# Side-chain replacements in a nanobody against a probable Fe(2+)-trafficking protein

The target is a bacterial probable Fe(2+)-trafficking protein, with the sequence: MSNKVICRKYKEELDGMDKPPFPGPKGEDLFKNVSQKAWDEWLEHQKMLINEGQLNLADRESRNWLNKQMELFLSGEDYAKPSGYRPSE

The starting nanobody, numbered sequentially like the target, is: QVQLVESGGGSVQAGGSLRLSCAASGYTIINLDMAWFRQAPGKGDERVAVIYSLVGRTNYADSVKGRFTISQDNAKNTVYLQMNSLKPEDTALYYCASLNLYSDSDEYDNWGQGTQVTVSS

The predicted pose of the binder on its target:
Amino acid sequence: MSNKVICRKYKEELDGMDKPPFPGPKGEDLFKNVSQKAWDEWLEHQKMLINEGQLNLADRESRNWLNKQMELFLSGEDYAKPSGYRPSE
Amino acid sequence: QVQLVESGGGSVQAGGSLRLSCAASGYTIINLDMAWFRQAPGKGDERVAVIYSLVGRTNYADSVKGRFTISQDNAKNTVYLQMNSLKPEDTALYYCASLNLYSDSDEYDNWGQGTQVTVSS
Repeated sequence: MSNKVICRKYKEELDGMDKPPFPGPKGEDLFKNVSQKAWDEWLEHQKMLINEGQLNLADRESRNWLNKQMELFLSGEDYAKPSGYRPSE
Repeated sequence: QVQLVESGGGSVQAGGSLRLSCAASGYTIINLDMAWFRQAPGKGDERVAVIYSLVGRTNYADSVKGRFTISQDNAKNTVYLQMNSLKPEDTALYYCASLNLYSDSDEYDNWGQGTQVTVSS
């Protein structure tokens, strides 16, 4: 039987990742609840955010911001949509 | 959880070159920031090179710019440090380290055991 997860983003059973994407409780949570498909899509989105935003990856605030973007992107909620524009902030 | 194993250290004459390897297991390096540190006798740790694996960006300490190159091979889950034009002051124990890109800490959370580099004049 292939390893499947109920993907948090897509709300359906999809192929999971081979191993956690990083150590720690957050990595274990993603491993159990996020599909390889959703993770690969996030990695591509993250590259765009870093390159287009010219983020300084040595900067803690930039890394904190990326972490929040990851959570929004991978959630099953509107916050993770590519159109995460906030019209009335 | 991430295990890091360095290799490639040794003795070399000044002006020579060495290539260090850092093989990672348990997690893919593309999801981690990877760095090389060194500790010379009686001195603190110095971060000599960092690679942000997802985008391939690098940064170097001024003491090694132009001489050292950090690189990665994602298929082998391995990070390298090419050290050229070595000087006696480069003698140190060299460690690789990793940091979860999504951490809110500046402290690296996994360290290798280190590999010794000795540069004789």

All structures and outcomes described here are computed predictions that have not been verified by measurement.

## D104->E

The first variant lengthens D104, an acidic residue in the binder's CDR3 that only grazes target R60 and N64. With D104->E applied, binding is predicted to be maintained. Glutamate makes the same marginal contacts, so its extra reach appears to offer little, and the starting design remains the running best.

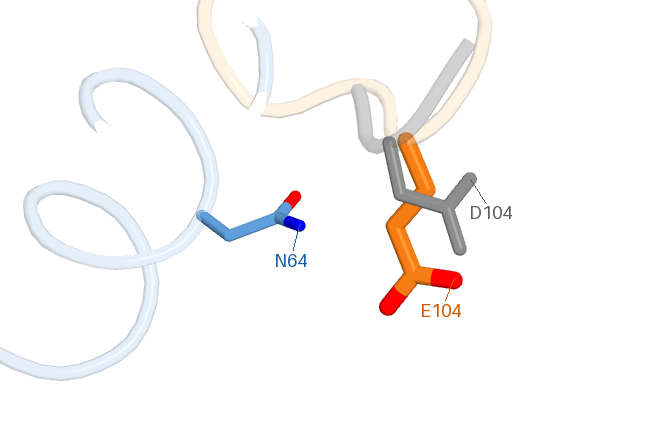
D104->E beside target N64, with the old side chain in gray, the new one in orange and the target in blue. In every panel, a dashed line is a polar contact in that particular model; the description keeps to bonds found in a majority of the models.

## T28->V

In CDR1, binder T28 lies at the fringe of target K19 and P21. Under T28->V, modelled affinity holds steady, and the replacement is not kept. Valine brushes only K19, and a hydrogen bond from the binder's S105 backbone to target R63 disappears. The threonine hydroxyl seems dispensable at this peripheral position.

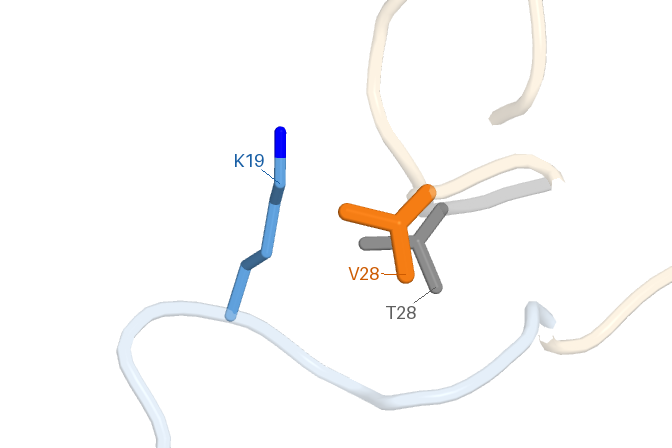
T28->V beside target K19.

## N100->W/S105->P

Binder N100 rests against target F22, while S105, also in CDR3, hydrogen-bonds through its backbone to target R63. After N100->W/S105->P, the binder is expected to match the running best in affinity, and the pair is set aside. Tryptophan still meets F22, and proline lies against target A58, R60 and R63. R63 exchanges its salt bridge with binder D106 for one with binder D33. An unchanged outcome could conceal opposing effects.

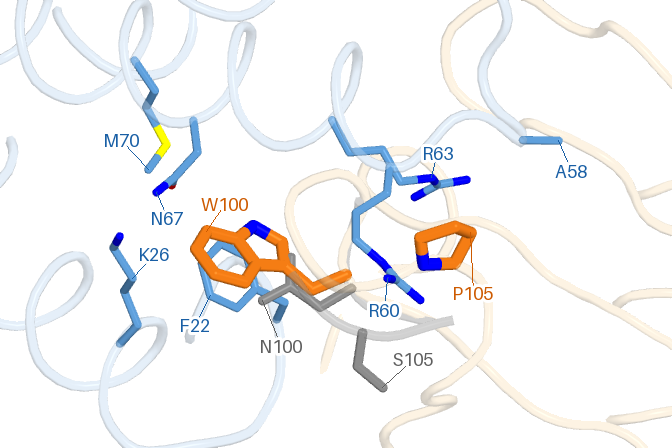
N100->W/S105->P among target residues including F22, A58, R60 and R63.

## S105->P

This variant replaces only binder S105, whose backbone bonds to target R63. For predicted binding, S105->P is beneficial, and it enters the running best. Proline covers target A58, R60 and R63, and R63 gains a salt bridge with binder D33 and hydrogen bonds to the backbone of binder N100 and L101. Binder D106 loses its salt bridges, and L101 its packing against R63. Proline probably stiffens the loop in a shape that suits R63, a benefit that W100 apparently cancels in the preceding variant.

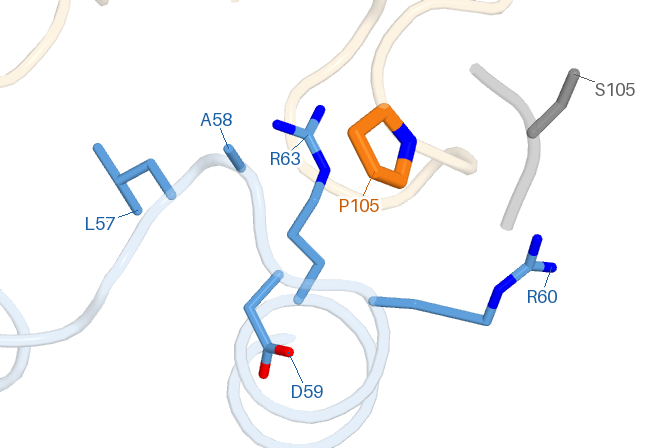
S105->P near target A58, R60 and R63, with the earlier binder superimposed on the variant's pose.

## N31->Y/P105->E

In the running best, N31 of CDR1 touches target W39 and L43 and hydrogen-bonds to Q46, while binder P105 covers target A58, R60 and R63. With N31->Y/P105->E applied, predicted binding is reduced, and neither replacement is kept. The variant cannot be placed reliably on the target. Crowding by tyrosine and loss of the proline are both plausible causes.

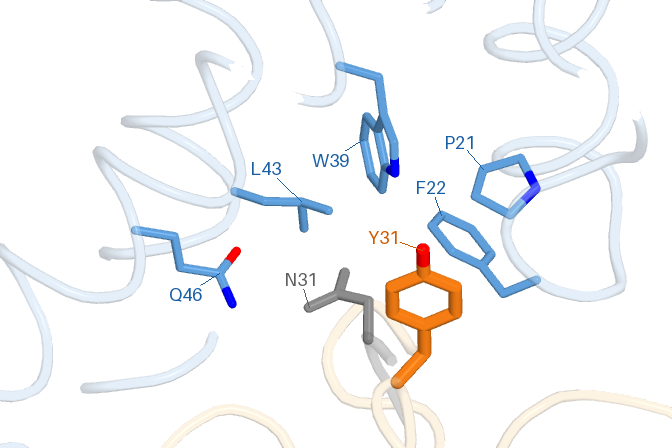
N31->Y near target P21, F22, W39, L43 and Q46.

## Y27->R

The ring of binder Y27, in CDR1, lies against target F22 and P23. Under Y27->R, computed affinity falls sharply, so tyrosine stays. No dependable bound arrangement emerges, but a flexible, charged side chain is presumably a poor substitute for an aromatic ring on this nonpolar patch.

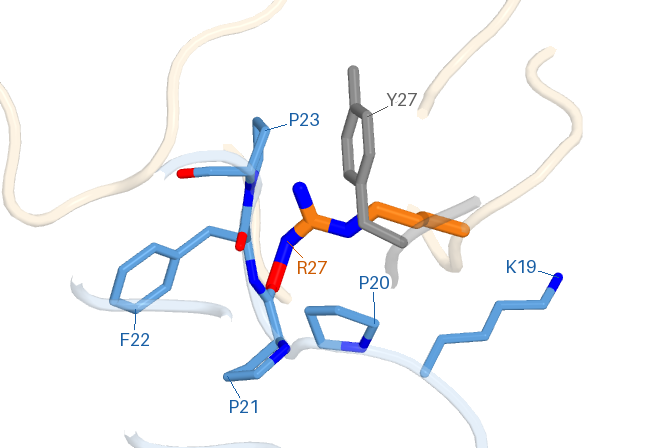
Y27->R beside the target loop from K19 to P23.

## L54->R

Binder L54, in CDR2, sits against L43, Q46 and K47 on a target helix. After L54->R, the binder shows a predicted loss in affinity, and leucine is retained. Arginine still contacts L43 and Q46 but brings its positive charge close to K47. Repulsion probably outweighs any benefit from new packing between binder Y102 and target W42.

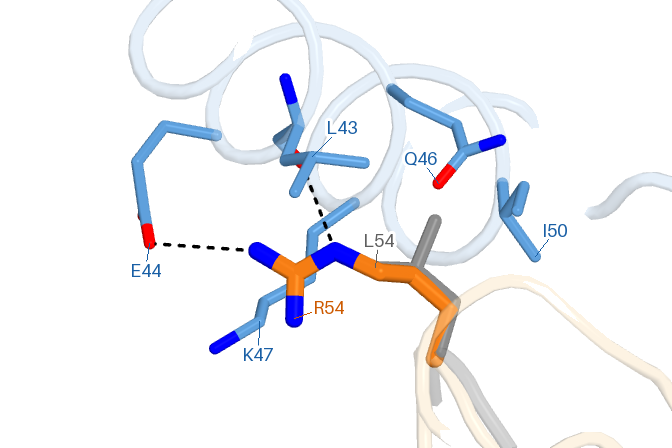
L54->R near target L43, E44, Q46, K47 and I50.

## L101->T

In CDR3, binder L101 touches target L66 and bonds through its backbone to target R63. For modelled binding, L101->T is beneficial, and it is carried forward alongside P105. Threonine preserves the backbone bond but gives up the L66 contact. The contacts do not explain the gain, although a smaller, beta-branched residue may suit the loop's conformation.

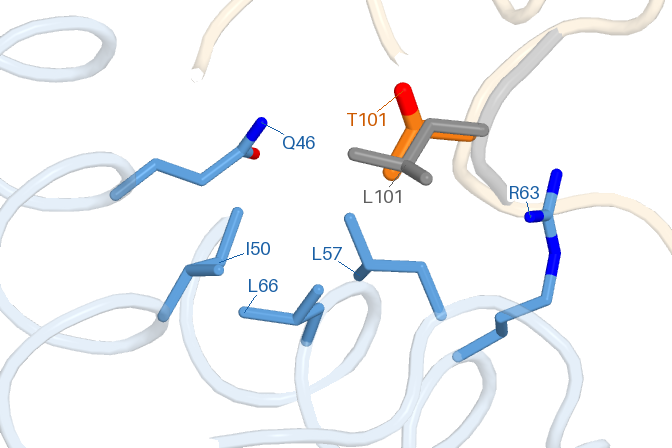
L101->T among target residues including L57, R63 and L66.

## Y27->W

This variant enlarges the aromatic side chain of binder Y27, which rests on target F22 and P23. With Y27->W applied, binding is expected to be reduced, and the running best stands. Tryptophan keeps both contacts, reaches target P21 and hydrogen-bonds to the backbone of target P20, so the contacts leave the loss unexplained. Taken with the arginine result, this suggests a preference for tyrosine's particular size and shape.

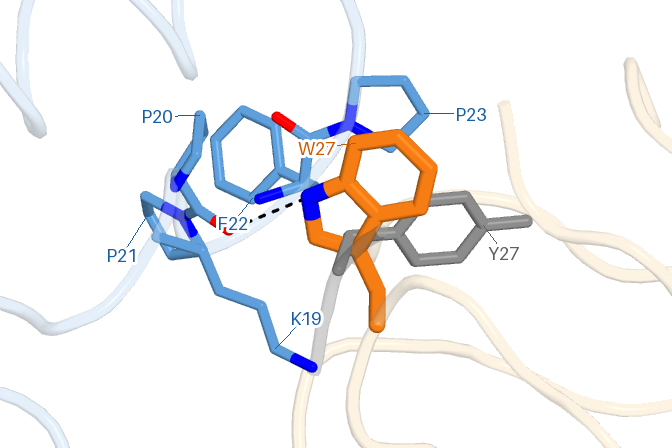
Y27->W beside target K19, P20, P21, F22 and P23.

## L54->S/Y102->R

Binder L54 contacts target L43, Q46 and K47. Binder Y102, in CDR3, nestles among target F22, Q46, L66, N67 and M70 and hydrogen-bonds to W42 and Q46. Under L54->S/Y102->R, predicted affinity drops steeply, and the pair is discarded. The bound geometry is uncertain. Both replacements probably remove useful packing, but their shares cannot be separated here.

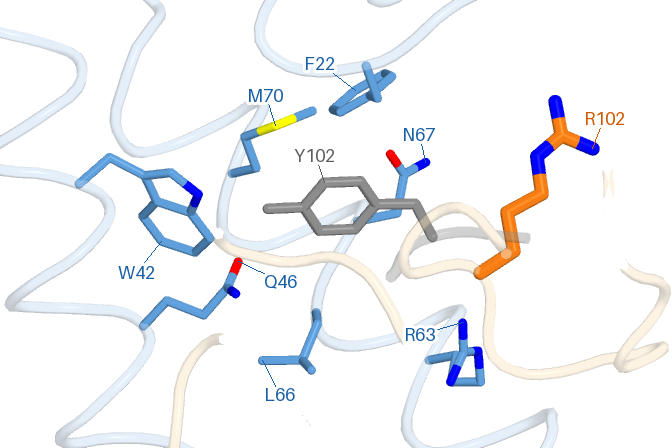
Y102->R near target F22, W42, Q46 and M70, with the variant superimposed on the earlier design's pose.

## I30->T

Binder I30, in CDR1, makes only glancing contact with target L43. After I30->T, computed affinity is on a par with the running best, which keeps isoleucine. Threonine touches L43 just as lightly, suggesting that little depends on a hydrophobic side chain here.

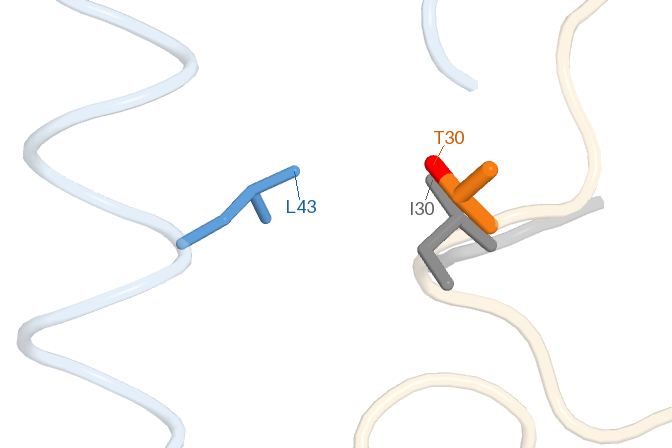
I30->T beside target L43.

## Y52->L

In CDR2, binder Y52 leans on target L57. For predicted binding, Y52->L is detrimental, and it is not adopted. Leucine still reaches L57, but the backbone of binder S103 loses its hydrogen bond to target R63. The larger ring may therefore help to hold CDR3 in position.

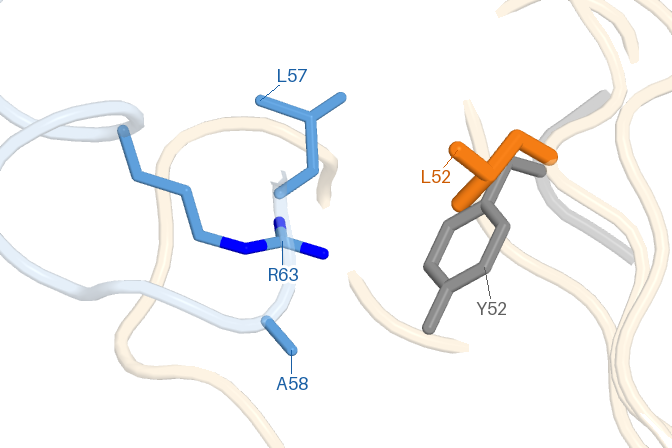
Y52->L near target L57, A58 and R63.

## Y52->P/S103->E

Here binder Y52, which contacts target L57, is replaced together with binder S103, whose backbone bonds to target R63. With Y52->P/S103->E applied, modelled binding is greatly reduced, and both original residues stay. There is no trustworthy complex to inspect. Proline may distort CDR2 and remove the ring's support, but glutamate could also contribute.

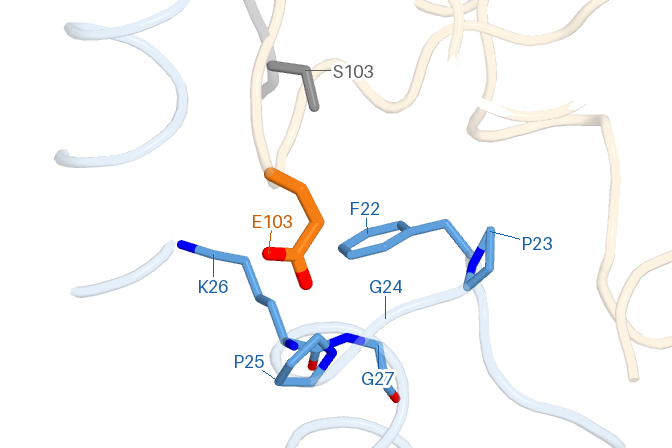
S103->E beside target F22 to G27, with the variant overlaid on the earlier design's pose.

## L32->F

Binder L32, in CDR1, scarcely reaches target P21 and F22. Under L32->F, expected affinity holds steady, leaving the running best unchanged. Phenylalanine settles against target F22 and P23. Binder Y102 trades packing with target L66 for W39 and W42, and binder N100 loses its backbone bond to target R63. These gains and losses seem to balance.

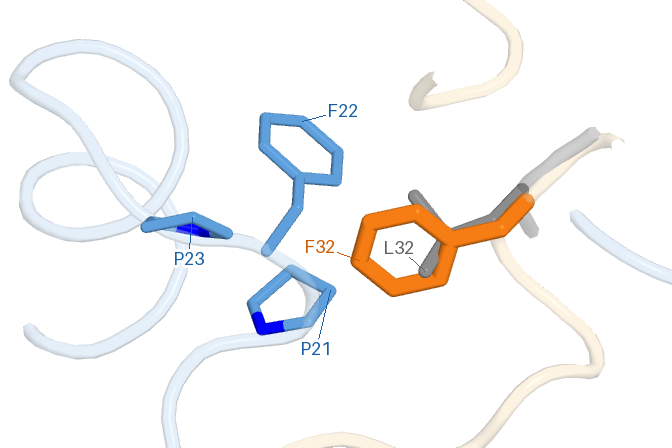
L32->F beside target P21, F22 and P23.

## L99->R/N100->H

In CDR3, binder L99 grazes target R63, while binder N100 touches target F22 and bonds through its backbone to R63. After L99->R/N100->H, the binder shows a predicted gain in affinity and becomes the running best. Histidine keeps both of asparagine's interactions, while R99 places a like charge near R63. Binder Y102 now reaches target K26, and target R60 regains its salt bridge with binder D106 while losing packing with binder D104. These indirect changes may outweigh the repulsion, but neither replacement can be credited alone.

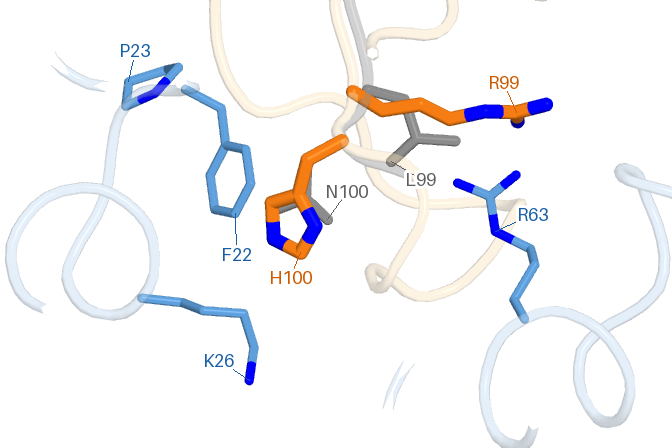
L99->R/N100->H near target F22, P23, K26 and R63.

## N31->L

Binder N31 now touches target L43 and hydrogen-bonds to target Q46. For computed binding, N31->L is strongly detrimental, so asparagine remains. Leucine contacts target P21 and L43, but its side chain cannot bond to Q46. Since the two residues are similar in size, the polar amide is probably what matters.

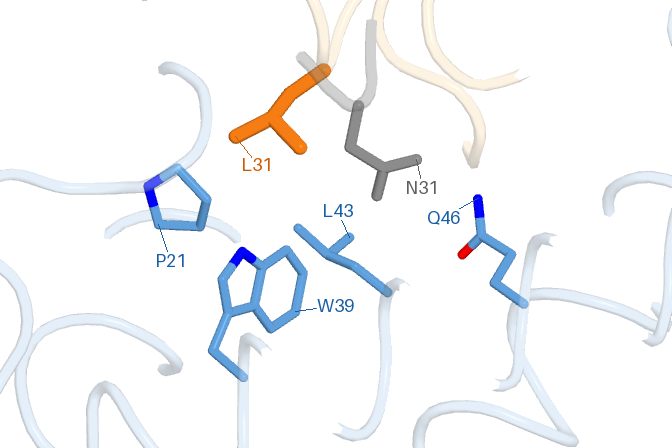
N31->L near target P21, W39, L43 and Q46.

## R99->Y

Binder R99 holds its positive charge close to target R63. With R99->Y applied, predicted binding is greatly reduced, and arginine is kept. Tyrosine lies against R63 and hydrogen-bonds to it, but binder H100 and S103 lose their backbone bonds to that residue, and binder Y102 leaves target K26. Engaging R63 directly from this position may disrupt the way the rest of the loop holds it.

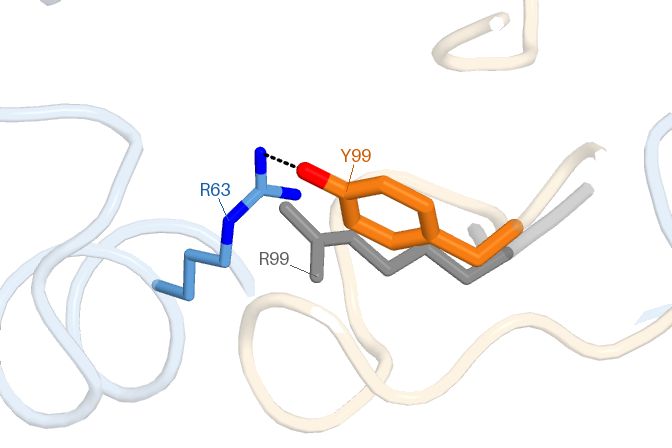
R99->Y beside target R63.

## Y102->R

Binder Y102 is surrounded by target F22, K26, W42, Q46, L66, N67 and M70, and hydrogen-bonds to W42 and Q46. Under Y102->R, modelled affinity goes down sharply, and the variant is dropped. Arginine retains contact only with F22, N67 and M70, and makes neither hydrogen bond. The pocket appears to favor a ring with a polar tip. This replacement could by itself account for the earlier loss with L54->S/Y102->R.

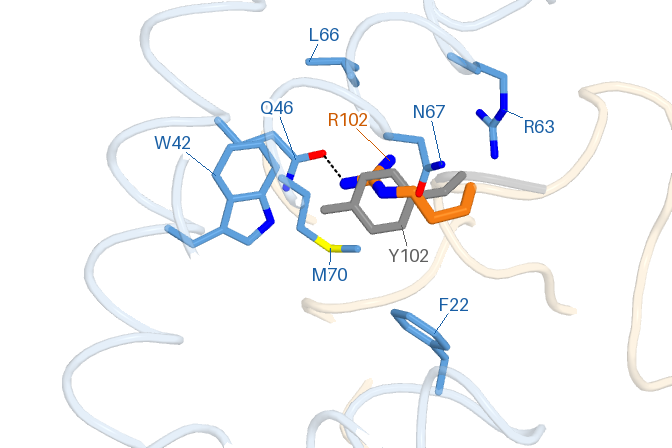
Y102->R among target residues including F22, W42, Q46, N67 and M70.

## P105->S

This variant restores the starting serine in place of binder P105, which covers target A58, R60 and R63. After P105->S, the binder shows a large predicted loss in affinity, so proline stays. Serine bonds through its backbone to R63, which regains its salt bridge with binder D106 but loses its links to binder D33 and the H100 and T101 backbone. Binder Y102 also gains contact with target W39. The reversal supports the inference that proline organizes CDR3 around R63.

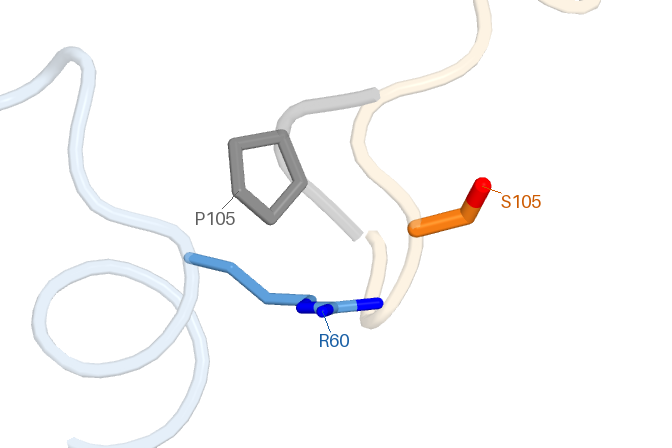
P105->S beside target R60, with the earlier binder superimposed on the variant's pose.

## The final design and what the predictions favor

The overall best design carries L99->R/N100->H/L101->T/S105->P. It is predicted to bind far better than the starting nanobody, with moderate confidence in the modelled interface.

Its sequence is: QVQLVESGGGSVQAGGSLRLSCAASGYTIINLDMAWFRQAPGKGDERVAVIYSLVGRTNYADSVKGRFTISQDNAKNTVYLQMNSLKPEDTALYYCASRHTYSDPDEYDNWGQGTQVTVSS

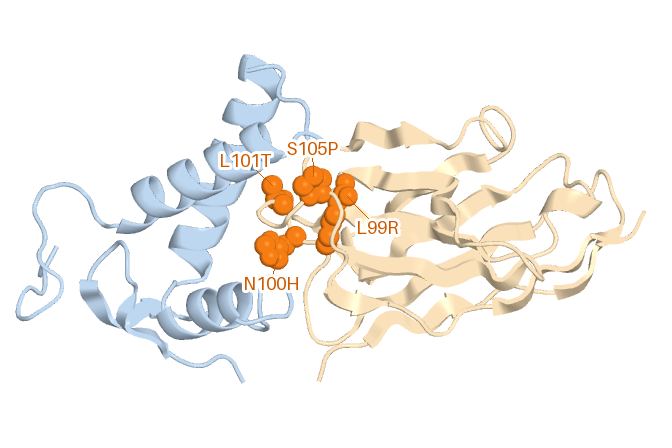
The final complex, with the target in pale blue, the binder in pale orange and side chains that differ from the start as orange spheres.

The predictions favor a CDR3 that presents its backbone to target R63 at binder positions 100, 101 and 103, supported by proline at 105. Threonine is preferred to leucine at 101, and R99 and H100 are favored as a pair. Acidic binder residues complement the target's arginines, with D33 meeting R63, and D104 and D106 meeting R60.

Elsewhere on the binder, the predictions favor tyrosine at 102 for the pocket around target W42 and Q46, at 27 for target F22 and P23, and at 52 beside target L57. Position 31 suits a small amide that can bond to target Q46, and position 54 a nonpolar side chain beside target K47. Binder V55 and R57 also contact the target around I50, although no variant tests them.

The replacements tried at binder positions 28, 30, 32 and 104 make little predicted difference. The changes to avoid are arginine at 27, 54 or 102, tryptophan at 27, leucine at 31 or 52, tyrosine at 99 and loss of the proline at 105, even where they add a contact of their own.